A binder at this site on a cupin domain-containing protein from Eubacteriales faces a chemically mixed surface. Nonpolar side chains lie among acidic and basic ones, spread over strands and loops, so covering one kind of group brings the binder close to another. The binder here is an antibody Fv, with each chain numbered sequentially. All structures and outcomes are model predictions, and none has been tested experimentally.

Target sequence: MEKVYRFNQSEKKLVEKILDDDVAMINHMILNQEDALPEHDSNSNVYLIVVRGAISAQLGDNPAKRYEEGSIINIPGKIKMNISNVDSDQAEFFVVKAPSPRLYK

Starting Fv: VH: EVQLVESGAEVKKPGSSVKVSCMASGGTETIYFDSWVRQAPGQGLEWMGGIFEVFRYENYAQKFQGRVTITADASTSTVYMELSSLRSEDTAVYYCARATIGFGKLRHPYGLDVWGQGTTVTVSS VL: QSALTQPASLSGSPGQSITISCSGSSSDIGDYDYVSWYQQHPGKAPKLIIYDVSNRQSGVSDRLSGSKSGTTASLTISGLQAEDEADYYCSSSASSSYNVFGGGTKLTVL

This is the structural model for those sequences.
Amino acid sequence: MEKVYRFNQSEKKLVEKILDDDVAMINHMILNQEDALPEHDSNSNVYLIVVRGAISAQLGDNPAKRYEEGSIINIPGKIKMNISNVDSDQAEFFVVKAPSPRLYK
Amino acid sequence: EVQLVESGAEVKKPGSSVKVSCMASGGTETIYFDSWVRQAPGQGLEWMGGIFEVFRYENYAQKFQGRVTITADASTSTVYMELSSLRSEDTAVYYCARATIGFGKLRHPYGLDVWGQGTTVTVSS
Amino acid sequence: QSALTQPASLSGSPGQSITISCSGSSSDIGDYDYVSWYQQHPGKAPKLIIYDVSNRQSGVSDRLSGSKSGTTASLTISGLQAEDEADYYCSSSASSSYNVFGGGTKLTVL
Repeated sequence: MEKVYRFNQSEKKLVEKILDDDVAMINHMILNQEDALPEHDSNSNVYLIVVRGAISAQLGDNPAKRYEEGSIINIPGKIKMNISNVDSDQAEFFVVKAPSPRLYK
Repeated sequence: EVQLVESGAEVKKPGSSVKVSCMASGGTETIYFDSWVRQAPGQGLEWMGGIFEVFRYENYAQKFQGRVTITADASTSTVYMELSSLRSEDTAVYYCARATIGFGKLRHPYGLDVWGQGTTVTVSS
Repeated sequence: QSALTQPASLSGSPGQSITISCSGSSSDIGDYDYVSWYQQHPGKAPKLIIYDVSNRQSGVSDRLSGSKSGTTASLTISGLQAEDEADYYCSSSASSSYNVFGGGTKLTVL
């Protein structure tokens, strides 16, 4: 039977974990202009879904690239990630990790 | 305003494991990097590893890889450190310490601004 | 050995200035500004006093200052007081390690 999760829809800058189970992990992020997440490696296969504004993502040793709302970026596991909002008022995105990092080797 | 409270002292035999807990209170939703740092009697500070709970991302000092596991339970705001295959040189005070990272502009400030009170682990036969 | 080298001990008289050095590599100190300093009184947990080379943590006296030159970071304490007697550790969170501590410096105020 379905389980229903909710995310915050009208907040200022935000980081929230929406779900974290044996199937997947979903985070919801809102970054103000010039905000950045700390550098870390992907710990599973990632789908990054940009729903408002744009992000800059520097992945592995590649140059940073800009991804606008409507983009879904697939990032393999064990890739260095630097994700920031360089030029949008706010960037809102979801980070889906599947399989769950609990089970990713 | 954030406080870290660690579990009580432990006395362990060589070859066993210890799991120390660190509970945070007073914190708000943001990005934290929670570290474990140990200090053997009369010795300096030694970083063991840390975790970004929001990402489930851990990093370990090479010396402890394979013996240390750091986990977190967001529902209880608790971070755990488990050290296996204990030896007498593992006798130390174990601190949890937190860096409040937040949404910094393209930087890596890991200054550990909140510390637990320390947990004494004694390994003896 | 620690990747960050500090003198094992230093001493000074009340009112003097003293500087504690922390030498490391270009990857730990020279190329990045991710150096922190911690003060630890006997029986107590360490306390962050300086971050990002030179920024004082809230509540830390302006007698304490941080700087770096090349691959050496420095903590300077002016107007030494009895309560400055403690162990001091530098750390770096640059490059391949999220934290590396120096060996520590015992500061005695005579």

The first variant is heavy F55M+F103W. In the starting design, F55 in CDR-H2 packs against target P38 and H40, and F103 in CDR-H3 against target K13, L14, V15, L31 and D35. The change seems to hurt predicted binding. M55 keeps its backbone hydrogen bonds to target N43 and K97 but trades P38 for L37, while W103 trades target L14 and D35 for A36 and L37. Either the flexible methionine or the bulky indole may fit less well.

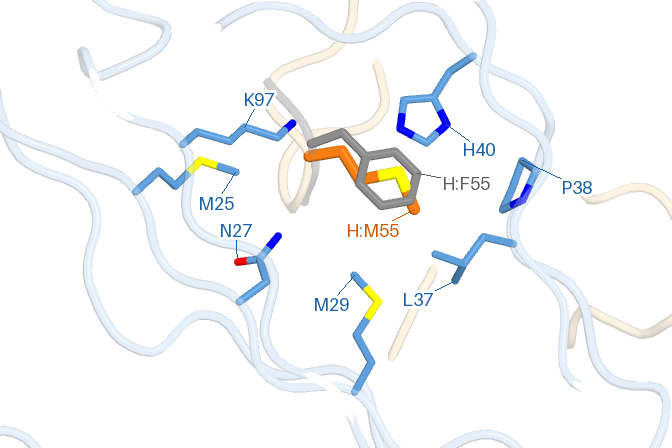
Heavy F55M near target L37, P38 and H40, with the old side chain in gray, the new one in orange and target residues in blue. The close-ups each come from a single predicted structure, whose polar contacts are dashed; only those that persist from model to model count as bonds in the text.

Heavy R56G+light N99Y alters a residue in CDR-H2 and one in CDR-L3. R56 forms a salt bridge with target D20 and packs against D20, M25, P101 and R102, but lies near the like charges of K17 and R102. Light N99 has no stable contact. If these edits were made, binding would probably be about the same, so the starting design remains the running best. G56 keeps only the backbone hydrogen bond to target N43, light Y99 stays out of steady contact, and heavy F52 gains target H40.

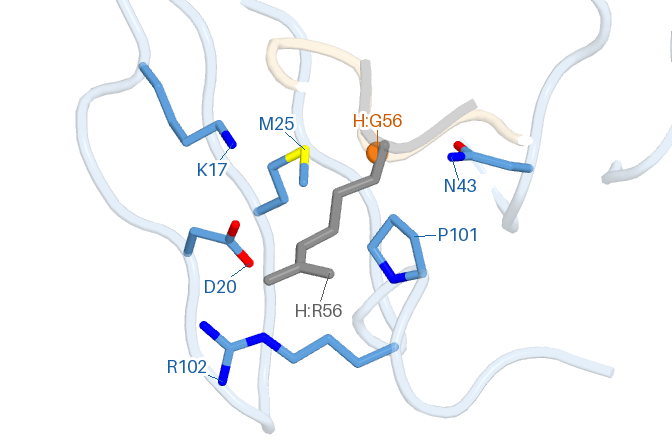
Heavy R56G, from the paired edit, with target K17, D20, N43 and R102.

Heavy R56G alone removes the same side chain from target D20 and its surroundings. The predicted outcome is a destabilized complex. Again only the bond to target N43 survives, and heavy Y57 also loses target D41. The arginine's salt bridge and packing appear to outweigh any repulsion. Light N99Y may have offset the loss in the paired variant, although it has no contact that shows how.

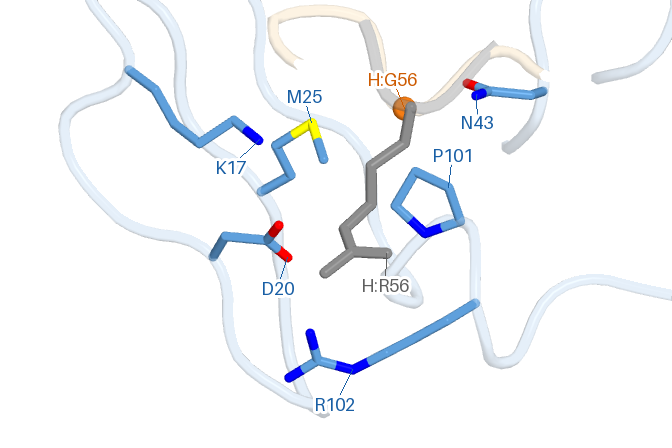
Heavy R56G as a single edit, with target D20, M25, P101 and R102.

Heavy H108F replaces a CDR-H3 histidine that only grazes target E39. Following this edit, the binder is predicted to bind far less tightly. F108 packs against target P38 and heavy F55 gains target L37, so the contacts do not explain the drop. Losing a polar side chain beside an acidic loop is one possible cause.

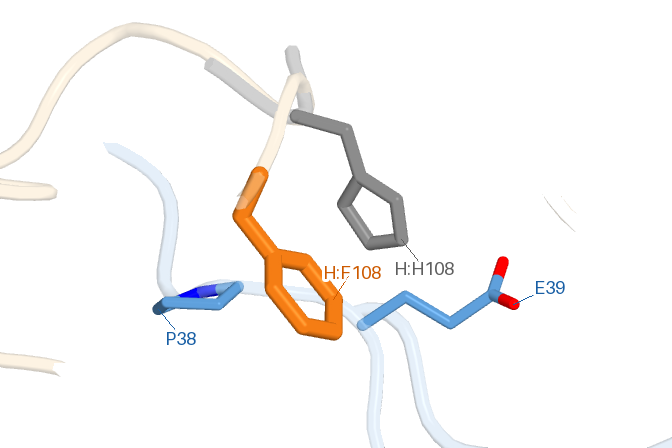
Heavy H108F with target P38 and E39.

Heavy F55L+Y57D removes both of the CDR-H2 rings that rest on target H40, where F55 also covers P38 and Y57 covers D41. Predicted affinity falls far below that of the running best. The variant cannot be placed reliably, so its contacts are unknown. Lost aromatic packing, or a new carboxylate near target D41, could be responsible.

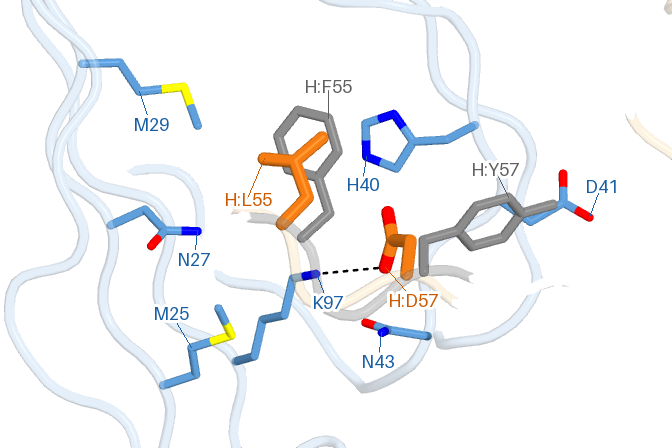
Heavy F55L+Y57D with target H40, D41, N43 and K97.

In heavy E53Y+G102I, the glutamate being replaced forms a salt bridge and a backbone hydrogen bond with target K17, while lying near the like charge of D20. G102 just brushes target P38. The change seems to hurt predicted binding severely, and no dependable binding geometry emerges. Tyrosine cannot supply the charge pair, and isoleucine may restrict CDR-H3, but the two effects cannot be separated.

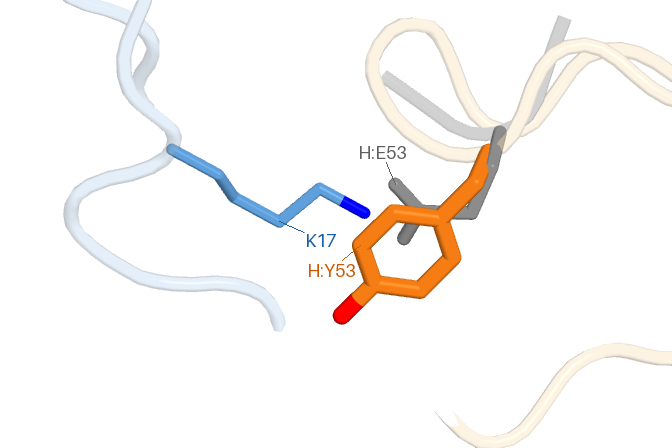
Heavy E53Y with target K17.

Heavy V54I adds one carbon to a CDR-H2 residue whose only contact is a backbone hydrogen bond to target N27. If this edit were made, binding would probably improve, and it becomes the running best. I54 keeps the bond and now packs against target V15 and K17. The longer branch plausibly reaches nonpolar surface on this strand, including the hydrocarbon part of the lysine.

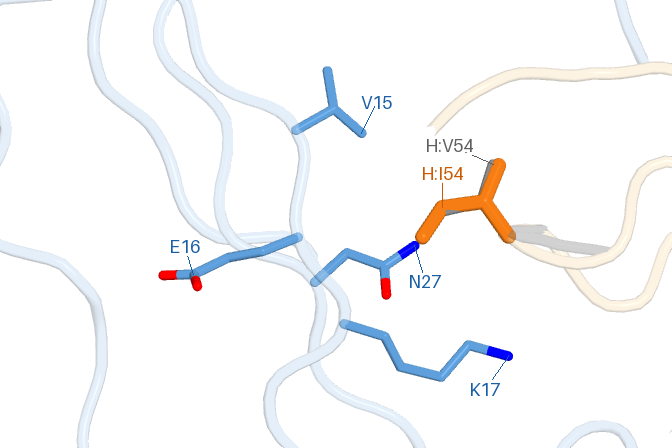
Heavy V54I with target V15, E16, K17 and N27.

Heavy F52Q+G104E changes F52, which rests on target P38, and G104, which now lightly contacts target E34 and A36. The predicted outcome is a strongly destabilized complex, with no trustworthy placement of the binder. Glutamine gives up the packing of a ring against proline, and glutamate brings negative charge toward target E34 and D35. Either could account for the result.

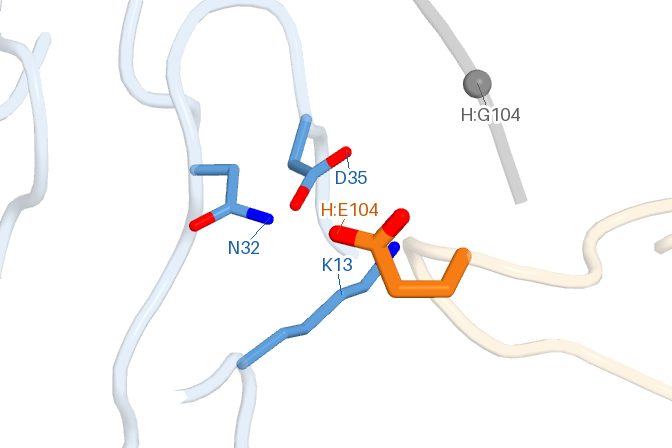
Heavy G104E, laid onto the earlier design's pose, with target K13, N32 and D35.

Heavy F103L+light S96P edits both CDR3 loops. In the running best, F103 makes only marginal contact with target K13 and A36, and light S96 has no steady partner. Following these edits, the binder is expected to bind more tightly, and both are carried forward. L103 packs against target V15, L31 and D35, and light P96 against target P38 and E39. Leucine may sit more easily in this patch than a ring does, and proline may stiffen CDR-L3 while adding surface. Neither is isolated as the cause.

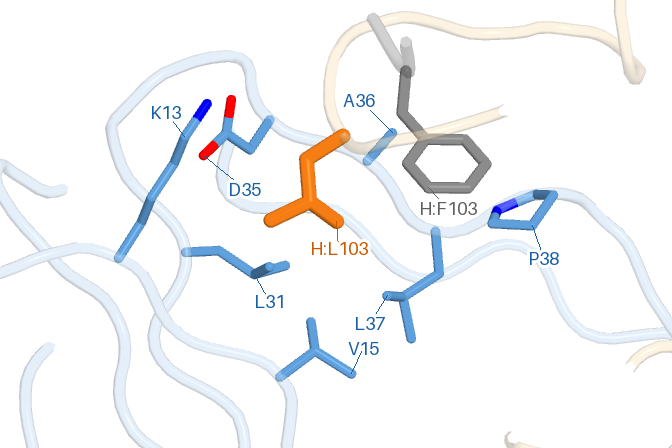
Heavy F103L with target V15, L31 and D35.

Heavy K105I replaces a CDR-H3 lysine that packs against target E34. Predicted affinity decreases relative to the running best. I105 holds no lasting contact, and heavy L103 loses target L31. A long, positively charged side chain probably suits this acidic edge better than a short, branched hydrocarbon, and may help position the loop.

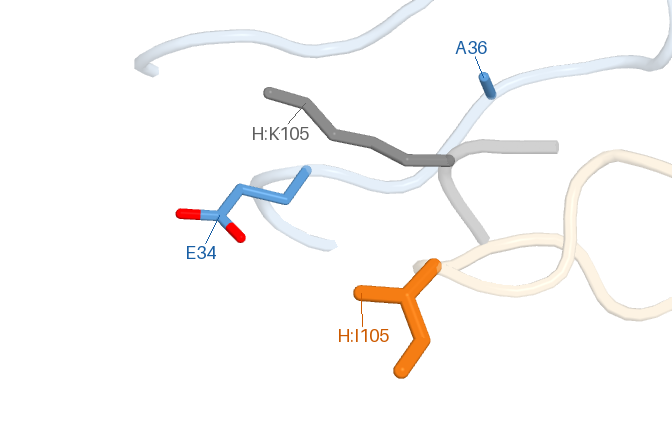
Heavy K105I with target E34 and A36.

Heavy I54V+light S95N restores valine where isoleucine now packs against target V15, E16 and K17, and changes a CDR-L3 serine that skims target E39. The change seems to hurt predicted binding. V54 retains only its backbone bond to target N27, while light N95 is as peripheral as the serine. Together with the earlier single edit, this points to lost packing at heavy 54 as the likely cause.

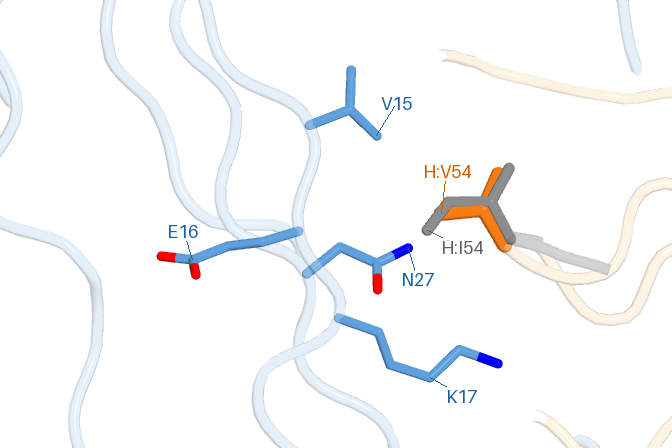
Heavy I54V with target V15, E16, K17 and N27.

Heavy I31W+F52Y enlarges two residues that touch target P38. I31, in CDR-H1, also touches target V15. If these edits were made, binding would probably be badly compromised. The binder's position becomes too uncertain to assign contacts. Crowding around the proline by the indole or the added hydroxyl is a plausible explanation.

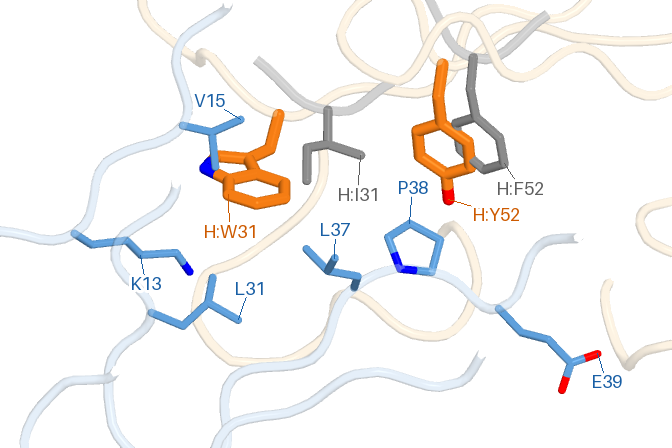
Heavy I31W+F52Y with target V15, L31, L37 and P38.

Heavy G104N+H108R changes two CDR-H3 residues that have little direct contact. G104 brushes target E34, D35 and A36, and H108 has no consistent partner. The predicted outcome is a stabilized complex, and the pair joins the running best. R108 hydrogen-bonds to the backbone of target A36 and packs against P38, while N104 only grazes D35. Heavy K105 gains target A36, and light P96 loses target E39. Since phenylalanine at 108 also reached P38 and fared poorly, the arginine's hydrogen bond or charge may matter more than its packing. A contribution from N104 cannot be excluded.

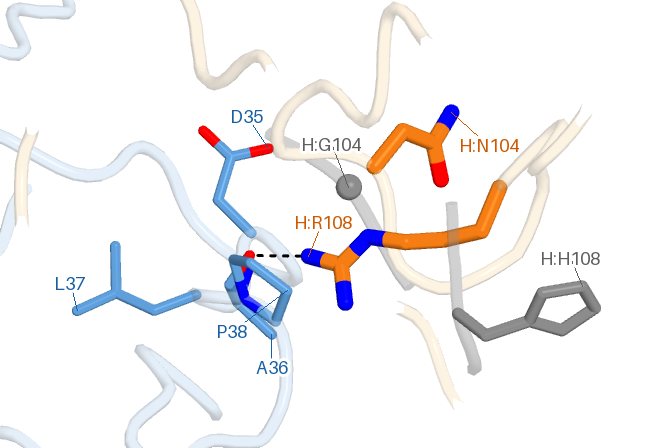
Heavy G104N+H108R, with the old binder laid onto the new pose, beside target D35, A36, L37 and P38.

Heavy I54T+G102Y replaces the isoleucine lying against target V15, E16, K17 and N27, and a glycine at the fringe of target A36 and P38. Following these edits, the binder is predicted to bind about as tightly as the running best, which is retained. T54 keeps only the backbone bond to target N27, and Y102 finds no steady contact. Heavy F52 gains target H40, while heavy R108 loses target P38. The contacts do not show why the lost packing costs so little, so either threonine is tolerated or the tyrosine compensates indirectly.

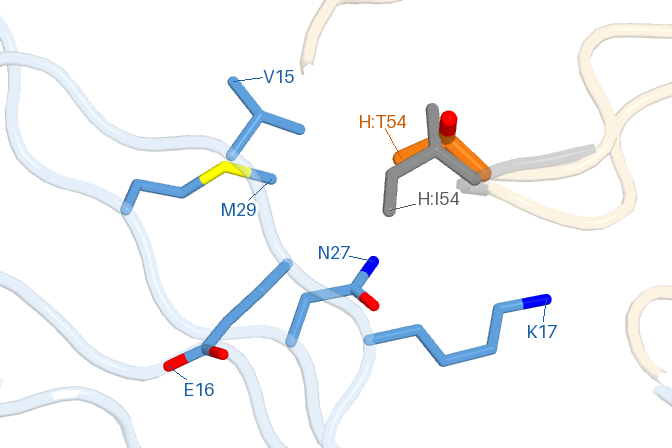
Heavy I54T with target V15, E16, K17 and N27.

Heavy F55Y adds a hydroxyl to the ring that now packs against target L37, P38 and H40, at a position with backbone bonds to target N43 and K97. Predicted affinity is lower than that of the running best. Y55 keeps H40 and N43 but loses the rest, and heavy Y57 loses target H40. The site probably lacks room or a polar partner for the hydroxyl, which would displace the ring.

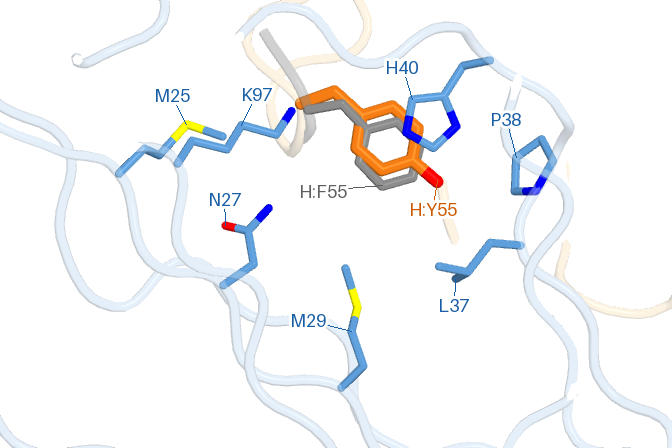
Heavy F55Y with target L37, P38, H40 and K97.

Heavy L106K introduces a charge at a CDR-H3 position with no stable contact. The change seems to do little to predicted binding, and it is not carried forward. K106 does form a salt bridge with target E34. If that pair is exposed, competition from water and the cost of ordering the lysine may cancel its benefit.

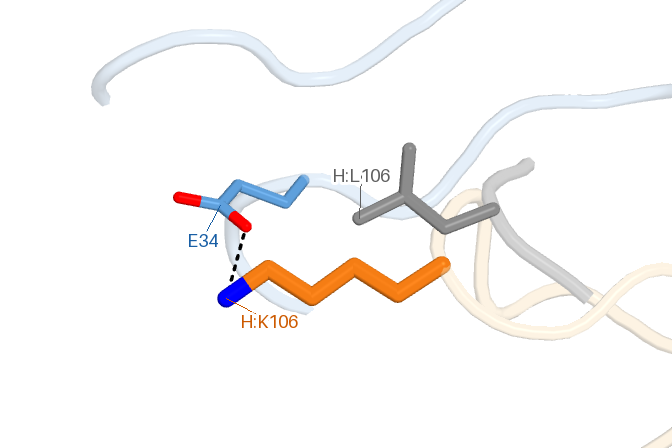
Heavy L106K with target E34.

The overall best design carries heavy V54I+F103L+G104N+H108R and light S96P. It is predicted to bind far better than the starting design, and its interface is modelled with confidence.

Final Fv: VH: EVQLVESGAEVKKPGSSVKVSCMASGGTETIYFDSWVRQAPGQGLEWMGGIFEIFRYENYAQKFQGRVTITADASTSTVYMELSSLRSEDTAVYYCARATIGLNKLRRPYGLDVWGQGTTVTVSS VL: QSALTQPASLSGSPGQSITISCSGSSSDIGDYDYVSWYQQHPGKAPKLIIYDVSNRQSGVSDRLSGSKSGTTASLTISGLQAEDEADYYCSSSASPSYNVFGGGTKLTVL

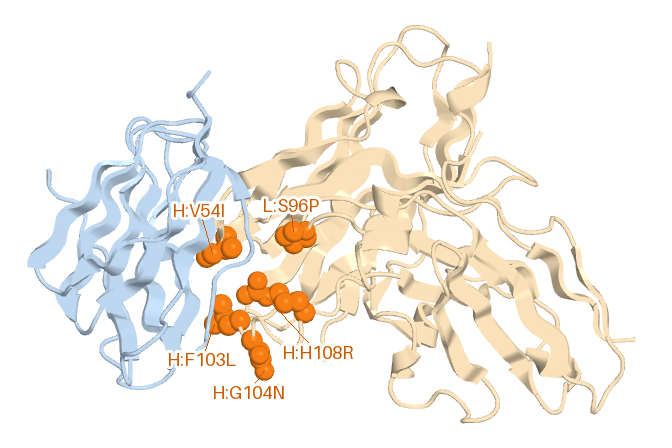
The final complex, with the target in pale blue, the binder in pale orange and the side chains that differ from the start as orange spheres.

The predictions favor a binder that surrounds target P38 with well-fitted side chains, here heavy I31, F52, F55, I101 and R108 and light P96. In CDR-H2, they favor phenylalanine at 55 and isoleucine over valine at 54, with threonine unresolved. This loop also keeps backbone hydrogen bonds to target K17, N27, N43 and K97, with Y57 against target H40 and D41. Heavy R56 is worth retaining opposite target D20, and heavy E53 opposite target K17 probably is too.

In CDR-H3, the predictions favor leucine at 103 against target V15 and L31, and long basic side chains at 105 and 108 beside target A36. The support for L103, N104, R108 and light P96 comes only from paired edits. The single substitutions to avoid are tyrosine at heavy 55, glycine at 56, isoleucine at 105 and phenylalanine at 108. Paired edits also caution against enlarging heavy 31 and 52 or placing acidic residues near target E34, D35 and D41. An extra contact or salt bridge does not by itself ensure better predicted binding.